User: Which surface of the target does this minibinder cover? The target is a Sphingomonas pyridoxamine 5'-phosphate oxidase family protein, possibly just one domain of it.

Target: MDAALTQEVSVEDQAARILDARRVMAISTVRPDGWPQTTIVGYANDGLTIYFIIFRSSQKFANIQHDDRISIAVGEEPRDLRHLEAVYAGAHVFEVTDLKQAEHAWRLLTHRHPNLTQFEVPDKAETALMCANCKHVSVLDYSQGIAGQKTIW

Starting binder: NEQRDEALATARRLARELDAEIDDGEPEDPEEQMIRIAYLVHAIAWILGYLERDYGADDPDIAALAAEYRRLLRALKRRLAN

Predicted structure:
């Protein structure tokens, strides 16, 4: 279907623009016992690729080792609900181990979060640089009237 | 090992850049300088973590890089305190 391909490109562009404008996301990971865990994490993105940092000792790091699928929500409540914008996505997540990818991710993260040097010299043994590749992307955008949600499969 | 040597070379280059940024007390754009410094600090730290995990913290080249990184962090703290 030509319409589906056209909408996939349009939804991808909208999602990337919303991600570009934000700095924090909600992520949900699955514990080994099946309970979801939802937390707020700072991020930076390159299109629909998302980078973030977590502690290796965190429950969410352990959850990811058990099941690498996560759910992501990015959005901000507007003063007027007619201006609501949000991105929802499923993603597979992995720890970055490639040198060039790590350099790229840190450039993105430090531009998005310039206060990173003020609070924390990284404890290299305790932190993991993570990469999430978005799938099943949905965009909610009420600024275009009642047709507010589009999905990439 | 080629991957080890590449990572060491990259980290050493970034350390020289960080040293130069710390020494530049009158940058044209101080906010952009801090962003560059933030990148350098985190990128060097990430590379050190990789090297220490895969090749050992007792490797002489890796230990020397870690010592230089700590020296640079102390210099950065002194600059920021003033």
């Amino acid at each position: 279907m030509d319409a589906a391909l056209t909408q996939e490109v349009s939804v991808e562009d909208q999602a990337a623009r919303i991600l570009d404008a934000r700095r924090v996301m909600a992520i949900s990971t699955v514990r080994p016992d099946g309970w979801p865990q939802t937390t707020i994490v700072g991020y930076a993105n390159d299109g629909l690729t998302i980078y973030f940092i977590i502690f290796r000792s965190s429950q969410k790091f352990a959850n990811i080792q058990h099941d690498d699928r996560i759910s992501i929500a990015v959005g901000e409540e507007p003063r007027d609900l007619r201006h609501l914008e949000a991105v929802y996505a499923g993603a597979h997540v992995f720890e970055v181990t490639d040198l060039k990818q790590a350099e790229h991710a840190w450039r993105l993260l430090t531009h998005r979060h310039p206060n990173l040097t003020q609070f924390e010299v990284p404890d290299k043994a305790e932190t993991a640089l993570m990469c999430a590749n978005c799938k099943h992307v949905s965009v909610l955008d009420y600024s275009q009237g009642i047709a507010g949600q589009k999905t990439i499969w | 090992n080629e991957q080890r040597d590449e990572a060491l070379a990259t980290a050493r280059r970034l350390a020289r850049e960080l040293d130069a940024e710390i020494d530049d007390g009158e940058p044209e754009d101080p906010e952009e300088q801090m962003i560059r410094i933030a990148y350098l600090v985190h990128a060097i730290a990430w590379i050190l973590g990789y090297l220490e995990r895969d090749y050992g913290a007792d490797d002489p080249d890796i230990a020397a890089l870690a010592a230089e990184y700590r020296r640079l962090l102390r210099a950065l703290k002194r600059r920021l305190a003033n």

Model: It covers the target helix running from Leu99 to His111 and the following stretch out to Lys124. The binder's second helix supplies most contacts, with Tyr39, His42 and Trp46 gathered around target Trp106, while its first helix reaches target Leu99 and Glu103. The structures and binding effects described here may be plausible, but they are computed, not measured.

User: What does the binder mutation p.Ala45Asn do?

Model: Predicted binding is improved. Alanine, on the second helix, touches only target Lys124. Asparagine keeps that contact, reaches Val121 and hydrogen bonds to the Pro122 backbone, while binder Glu52 also meets Lys124. A closer fit to this target loop probably helps. This design becomes the running best.

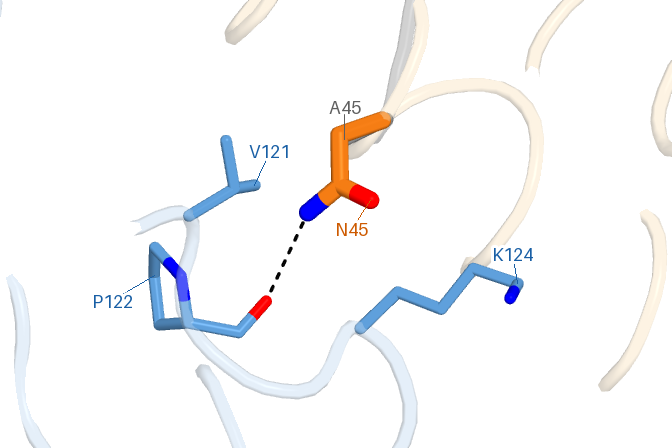
The p.Ala45Asn mutation, with the old side chain gray, the new one orange, and target Val121, Pro122 and Lys124 blue. Each close-up shows one of several predicted models, with close polar atoms joined by dashes; the description keeps to bonds found in a majority of the models.

User: Building on that, how does p.Tyr39Gln/p.His42Thr fare?

Model: The modelled interaction gets far weaker. In the running best, Tyr39 hydrogen bonds to target Glu103, His42 bonds to the target's Leu116 backbone, and both rings lie against Trp106. The mutant cannot be placed reliably, so its contacts are unknown, and neither mutation can be singled out.

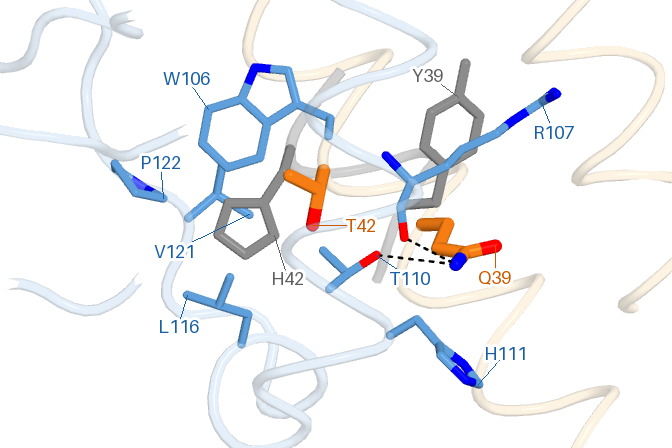
The p.Tyr39Gln/p.His42Thr pair near target Trp106, Arg107 and Leu116.

User: And p.Met34Gln/p.Ala38Met, earlier in the same helix?

Model: Predicted binding is greatly reduced. Position 34 only grazes target Thr117 either way. Ala38 sits against target Thr110 and Thr117, whereas methionine retains just Thr117, and binder Glu52 and Arg53 lose packing farther along. Methionine may be too long here, though its effect is not isolated.

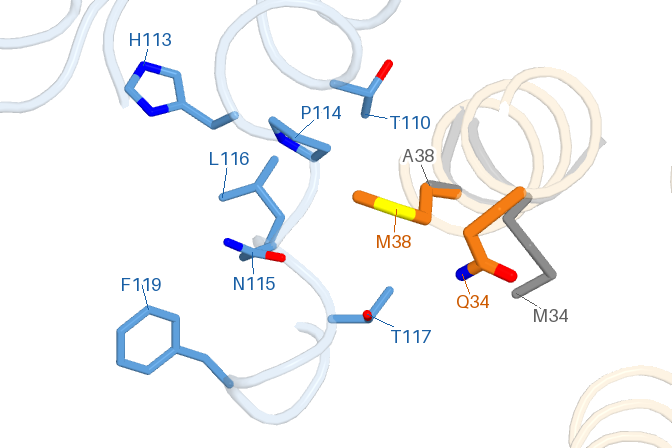
The p.Met34Gln/p.Ala38Met pair beside target Thr110, Thr117 and Phe119.

User: What about p.Thr10Arg in the first helix?

Model: Predicted binding is essentially unchanged. Arginine keeps threonine's contact with target Leu99 and forms a salt bridge with Glu103, but binder Arg13 loses its own bridge to that glutamate. One charge pair seems simply to replace another, and Thr10 stays.

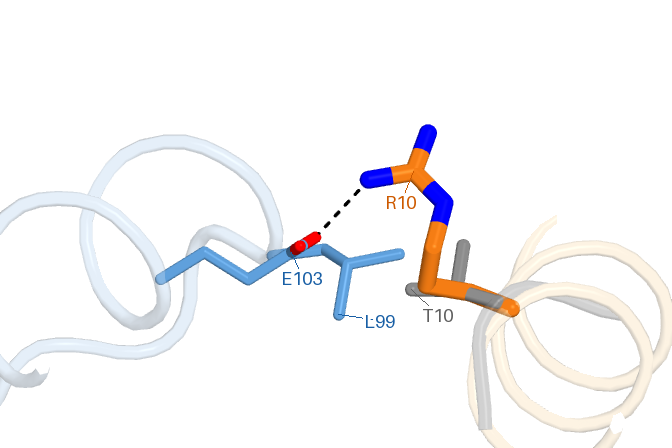
The p.Thr10Arg mutation with target Leu99 and Glu103.

User: How does p.Tyr39Arg turn out?

Model: Predicted binding is much weaker. Arginine makes a salt bridge with target Glu103 and still touches Arg107, but gives up tyrosine's packing against Trp106 and Thr110. Binder Trp46 also loses target Trp106. Matching the charge apparently cannot replace a broad aromatic face.

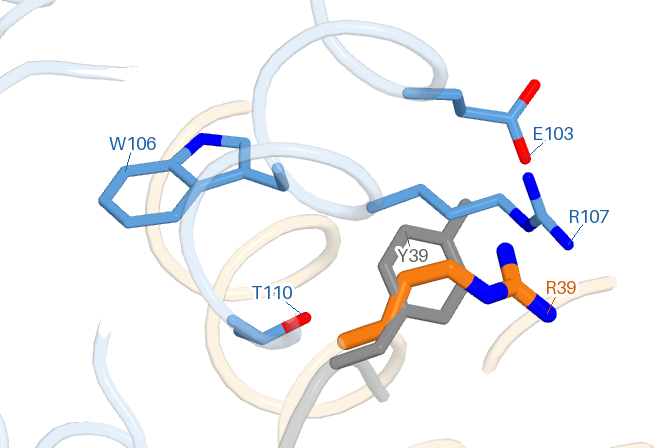
The p.Tyr39Arg mutation among target Glu103, Trp106, Arg107 and Thr110.

User: What happens with p.Ala38Asp/p.Ala43Trp?

Model: The modelled interaction gets weaker. Aspartate adds hydrogen bonds to the target backbone from Asn115 to Thr117, and tryptophan spreads over Leu99, Ala102, Glu103 and Trp106, where Ala43 hardly reaches. However, binder Thr10 loses target Leu99, and binder Arg13 and Tyr39 lose their bonds to Glu103. The new contacts may cost more than they supply.

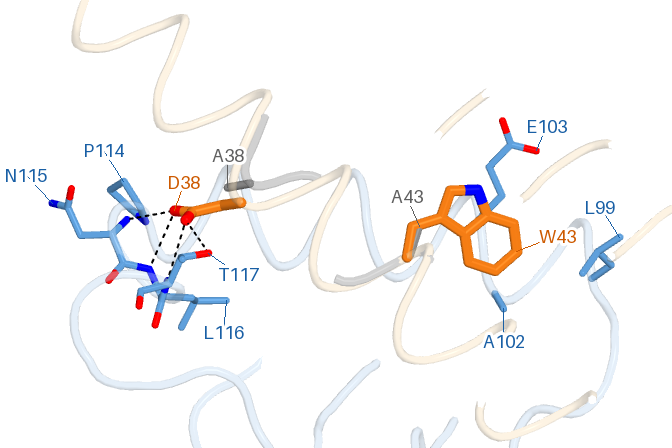
The p.Ala38Asp/p.Ala43Trp pair with target Leu99, Glu103, Asn115 and Thr117.

User: What is the effect of p.Met34Leu?

Model: It leaves predicted binding about the same. Methionine only brushes target Thr117, and leucine finds no lasting partner, suggesting that this position contributes little. The mutation is not kept.

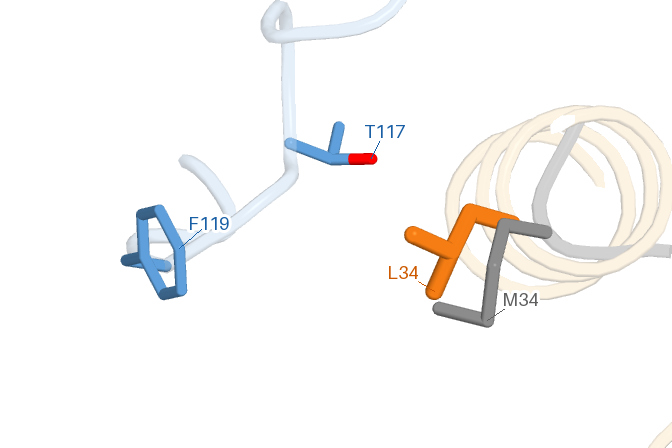
The p.Met34Leu mutation near target Thr117 and Phe119.

User: And p.Ala7Ser/p.Val41Phe?

Model: Predicted binding is sharply reduced. Position 7 remains at the fringe of target Leu99, and phenylalanine lacks even valine's faint contact with target Val121. Binder Tyr39 switches its hydrogen bond from target Glu103 to Arg107, and binder Glu52 leaves Lys124. These modest shifts do not readily explain so large a loss.

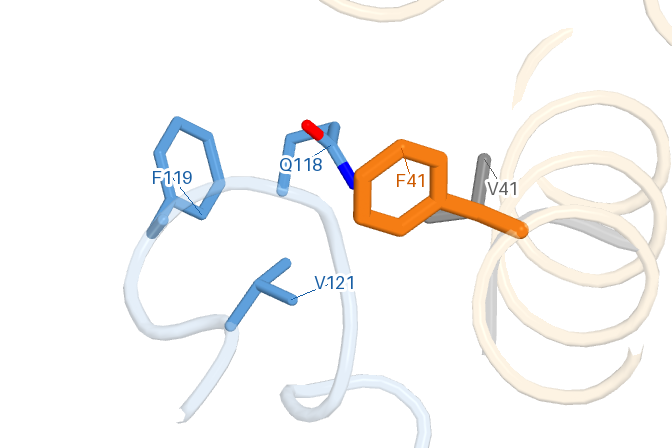
The p.Val41Phe mutation beside target Gln118, Phe119 and Val121.

User: How does p.Ala38Asn compare with the running best?

Model: The modelled interaction holds steady. Asparagine keeps alanine's contact with target Thr110 but not Thr117, and binder Tyr39 loses its hydrogen bond to Glu103. A somewhat larger, neutral side chain thus seems tolerable here, but Ala38 stays.

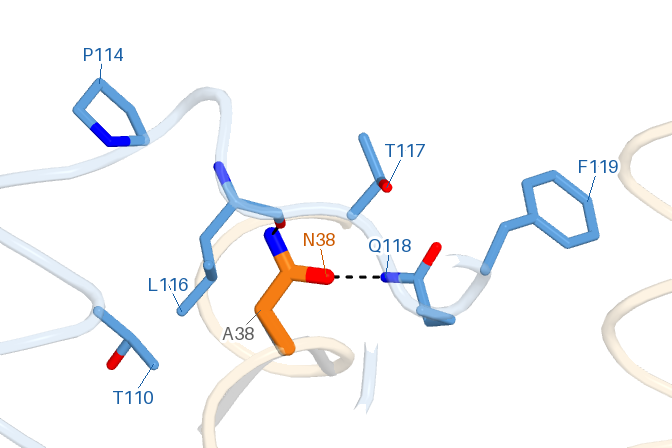
The p.Ala38Asn mutation with target Thr110, Leu116 and Thr117.

User: What does p.Arg53Lys do, toward the end of the second helix?

Model: Predicted binding is weaker. Although Arg53 lies near another positive charge, target Arg56, it rests against that residue and hydrogen bonds to the target's Lys124 backbone. Lysine preserves the charge but holds no stable contact, which suggests that arginine's flat, hydrogen-bonding guanidinium group matters.

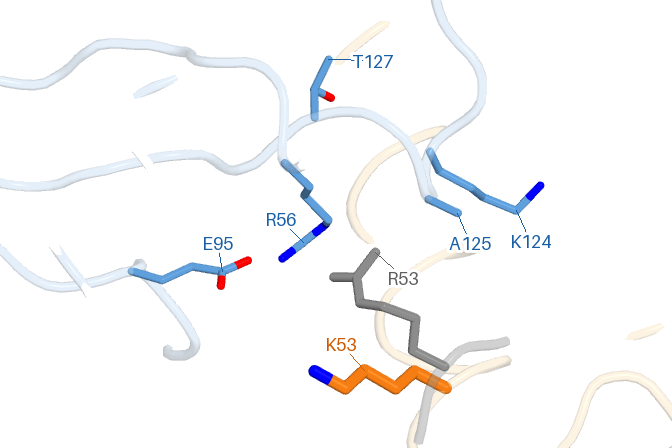
The p.Arg53Lys mutation near target Arg56, Glu95 and Lys124.

User: And p.Arg53Ile at the same position?

Model: Here too, predicted binding is reduced. Isoleucine removes the like-charge pairing but also all of arginine's contacts, and binder Glu52 leaves target Lys124, as it does with lysine. Arginine's reach and bonding appear to outweigh any repulsion. The running best still carries only p.Ala45Asn.

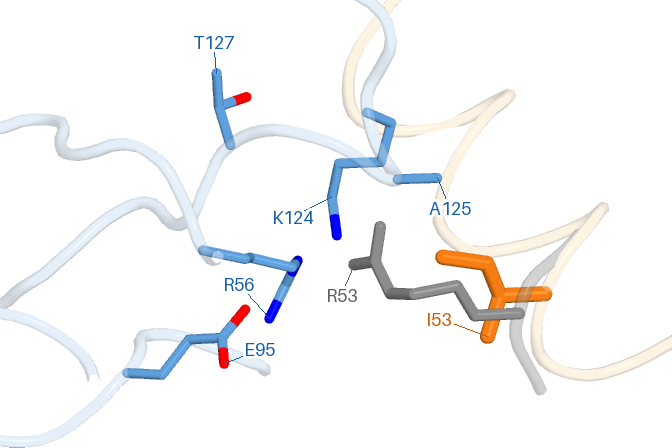
The p.Arg53Ile mutation near target Arg56, Glu95 and Lys124.

User: What comes of p.Trp46Gln?

Model: The modelled interaction gets much weaker. Tryptophan fills a largely nonpolar patch formed by target Val96, Thr97, Leu99, Ala102, Trp106 and Leu129. Glutamine hydrogen bonds to Trp106 and the Val96 backbone but packs only against Leu129. Those polar bonds probably cannot compensate for the lost burial of a large ring.

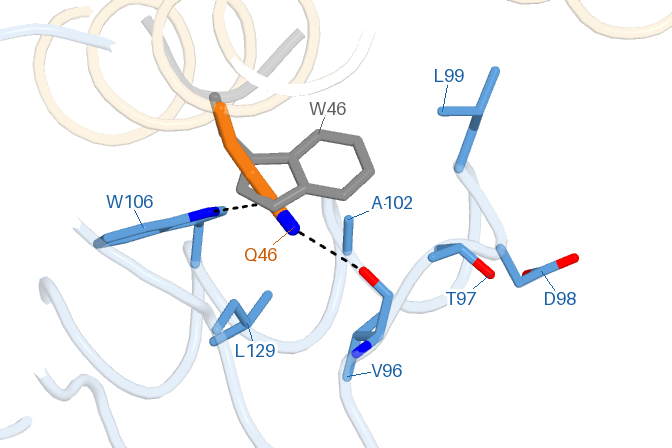
The p.Trp46Gln mutation among target Val96, Leu99, Trp106 and Leu129.

User: How about p.His42Val/p.Asn45Asp?

Model: Predicted binding is far weaker. His42 and Asn45 hydrogen bond to the target backbone at Leu116 and Pro122, respectively. Neither valine nor charged aspartate has a side-chain hydrogen bond donor, which could matter, but the modelled placement is too uncertain to show new contacts.

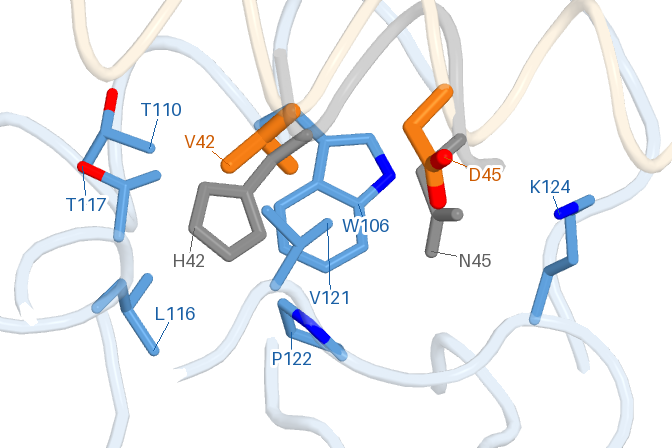
The p.His42Val/p.Asn45Asp pair with target Trp106, Leu116, Pro122 and Lys124.

User: How about p.His42Tyr/p.Ala43Thr?

Model: The modelled interaction gets stronger. Tyrosine gives up histidine's backbone bond but keeps target Trp106 and Leu116 and extends to Val121. Threonine settles against target Glu103, where alanine only skims Trp106. Binder Gln3 gains a hydrogen bond to the target's Thr97 backbone and binder Arg53 a salt bridge with Glu95, while Tyr39 loses its bond to Glu103. Broader packing may explain the gain, though the two mutations cannot be separated. Both join the running best.

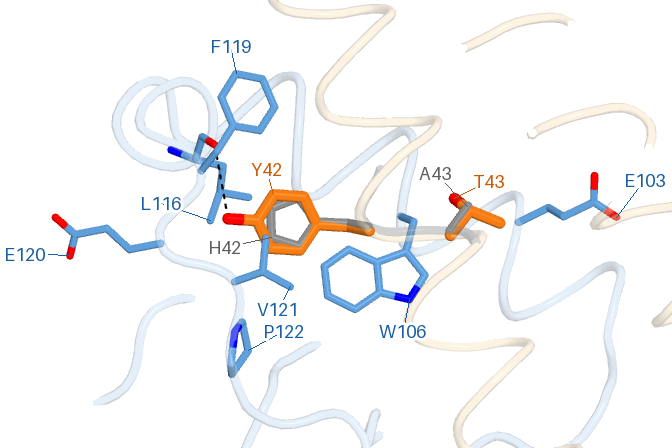
The p.His42Tyr/p.Ala43Thr pair with target Glu103, Trp106, Leu116 and Val121.

User: From there, what does p.Tyr39Ile/p.Glu52Met do?

Model: Predicted binding is greatly reduced. Isoleucine touches target Arg107 and Thr110 but loses tyrosine's contacts with Glu103 and Trp106. Methionine stays against target Lys124 without glutamate's salt bridge. Losing the ring is a likely cause, given the other Tyr39 replacements, but this pair does not prove it.

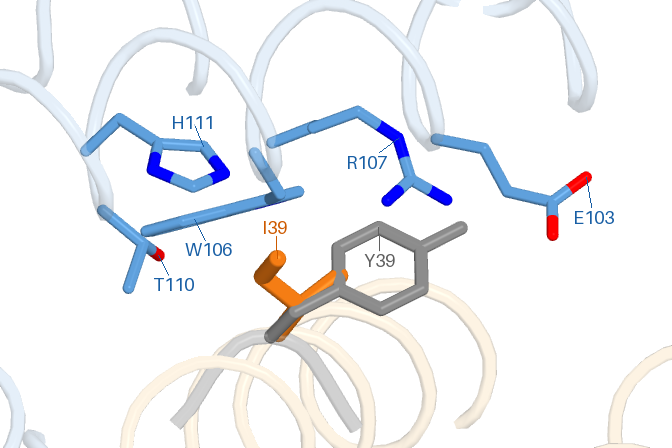
The p.Tyr39Ile mutation beside target Glu103, Trp106, Arg107 and Thr110.

User: And p.Gly49Asn/p.Tyr69Gln?

Model: Predicted binding is about unchanged. Asparagine makes fuller contact with target Lys124 than glycine does, while position 69, on the third helix, loses its marginal touch on Val121. Binder Asn45 and Glu52 shed some packing against that loop, so gains and losses may cancel. Neither mutation is kept.

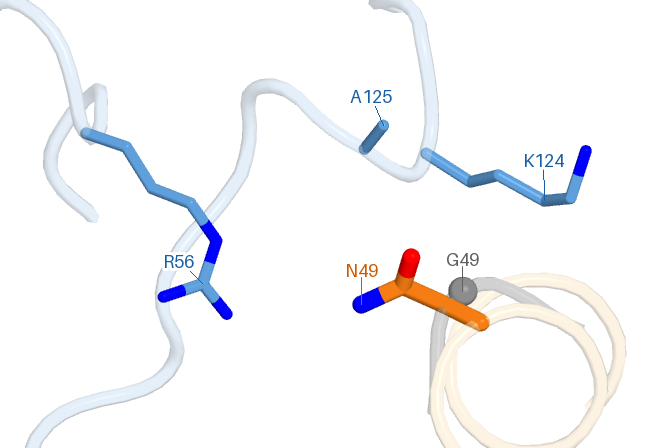
The p.Gly49Asn mutation near target Arg56, Lys124 and Ala125.

User: What happens with p.Thr10Leu?

Model: The modelled interaction stays much as it is. Position 10 trades target Leu99 for Glu103. Binder Ala7 now meets Leu99, while binder Glu6 and Ile47 leave it. This edge seems able to rearrange without benefit, and Thr10 remains.

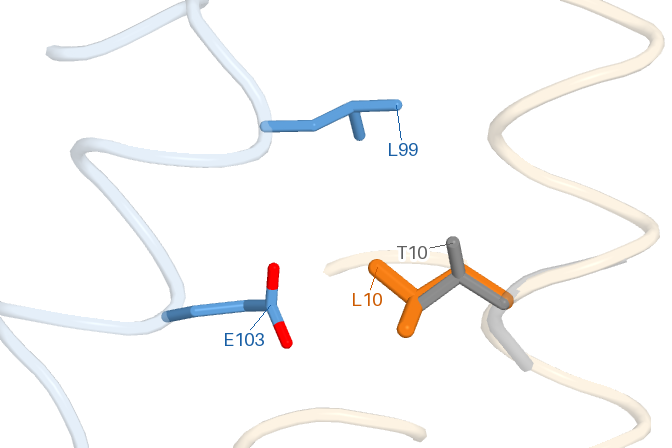
The p.Thr10Leu mutation with target Leu99 and Glu103.

User: How does p.Glu6Asp/p.Asn45Ser fare?

Model: There is no clear change in predicted binding. The shorter aspartate scarcely reaches target Leu99, and serine only grazes Val121 and Lys124, without asparagine's bond to Pro122. That bond therefore looks dispensable in this design, and the contacts do not explain why. The running best stands.

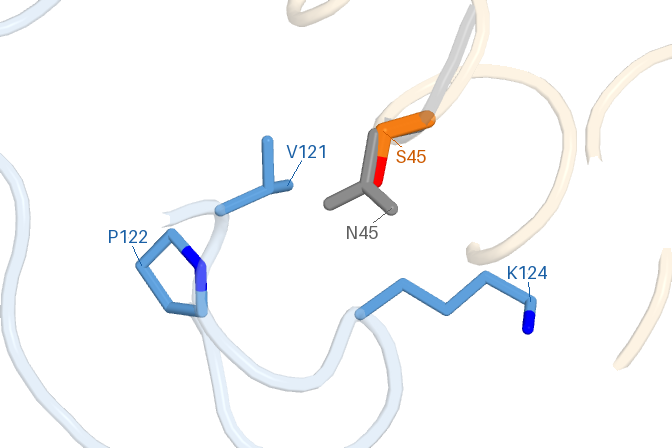
The p.Asn45Ser mutation beside target Val121, Pro122 and Lys124.

User: What about p.Thr43Met/p.Glu52Ala?

Model: Predicted binding is effectively unchanged. Methionine adds target Ala102 and Trp106 to threonine's Glu103 contact, while alanine abandons the salt bridge with target Lys124. The effects may offset each other or both be small. Neither is carried forward.

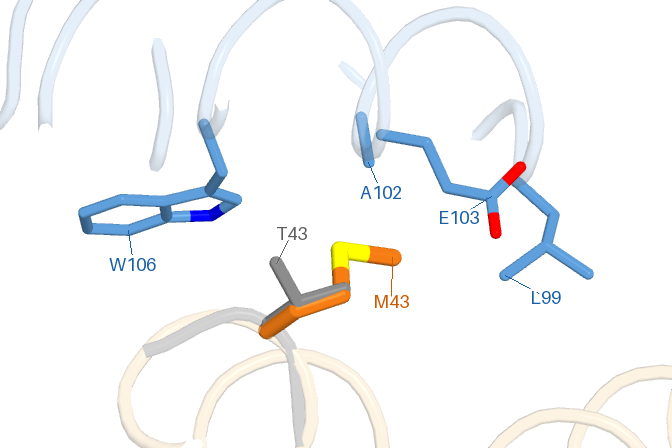
The p.Thr43Met mutation among target Leu99, Ala102, Glu103 and Trp106.

User: Which design is best overall?

Model: The one carrying p.His42Tyr/p.Ala43Thr/p.Ala45Asn. Its predicted binding is much stronger than the starting binder's, and its interface is modelled with confidence.

Final binder: NEQRDEALATARRLARELDAEIDDGEPEDPEEQMIRIAYLVYTINWILGYLERDYGADDPDIAALAAEYRRLLRALKRRLAN

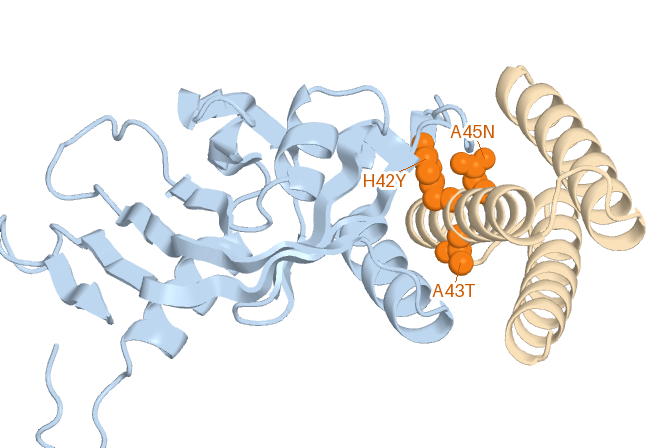
The whole final complex, with the target pale blue, the binder pale orange and the side chains that differ from the start as orange spheres.

User: What does this target want from a binder?

Model: The predictions favor a helix presenting aromatic side chains around target Trp106. Binder Tyr39 lies along the target helix, Tyr42 extends toward Leu116 and Val121, and Trp46 fills the patch between Leu99 and Leu129. In the final model, binder Ile37, Ala38, Val41, Leu76 and Leu80 also provide a nonpolar surface for target Phe119.

Around that core, they favor arginine at binder position 53, near target Glu95, and a small neutral polar residue at 45, facing the Val121 to Lys124 loop. Alanine or asparagine suits binder position 38, and threonine at 43 accompanies Tyr42 well. Positions 10 and 34 tolerate the single mutations tried.

They argue against trading the rings at 39 and 46 for polar bonds, or replacing Arg53 just to relieve a like charge. Bulky residues at 38 or 41, and tryptophan at 43, also look risky, though that evidence comes only from paired mutations.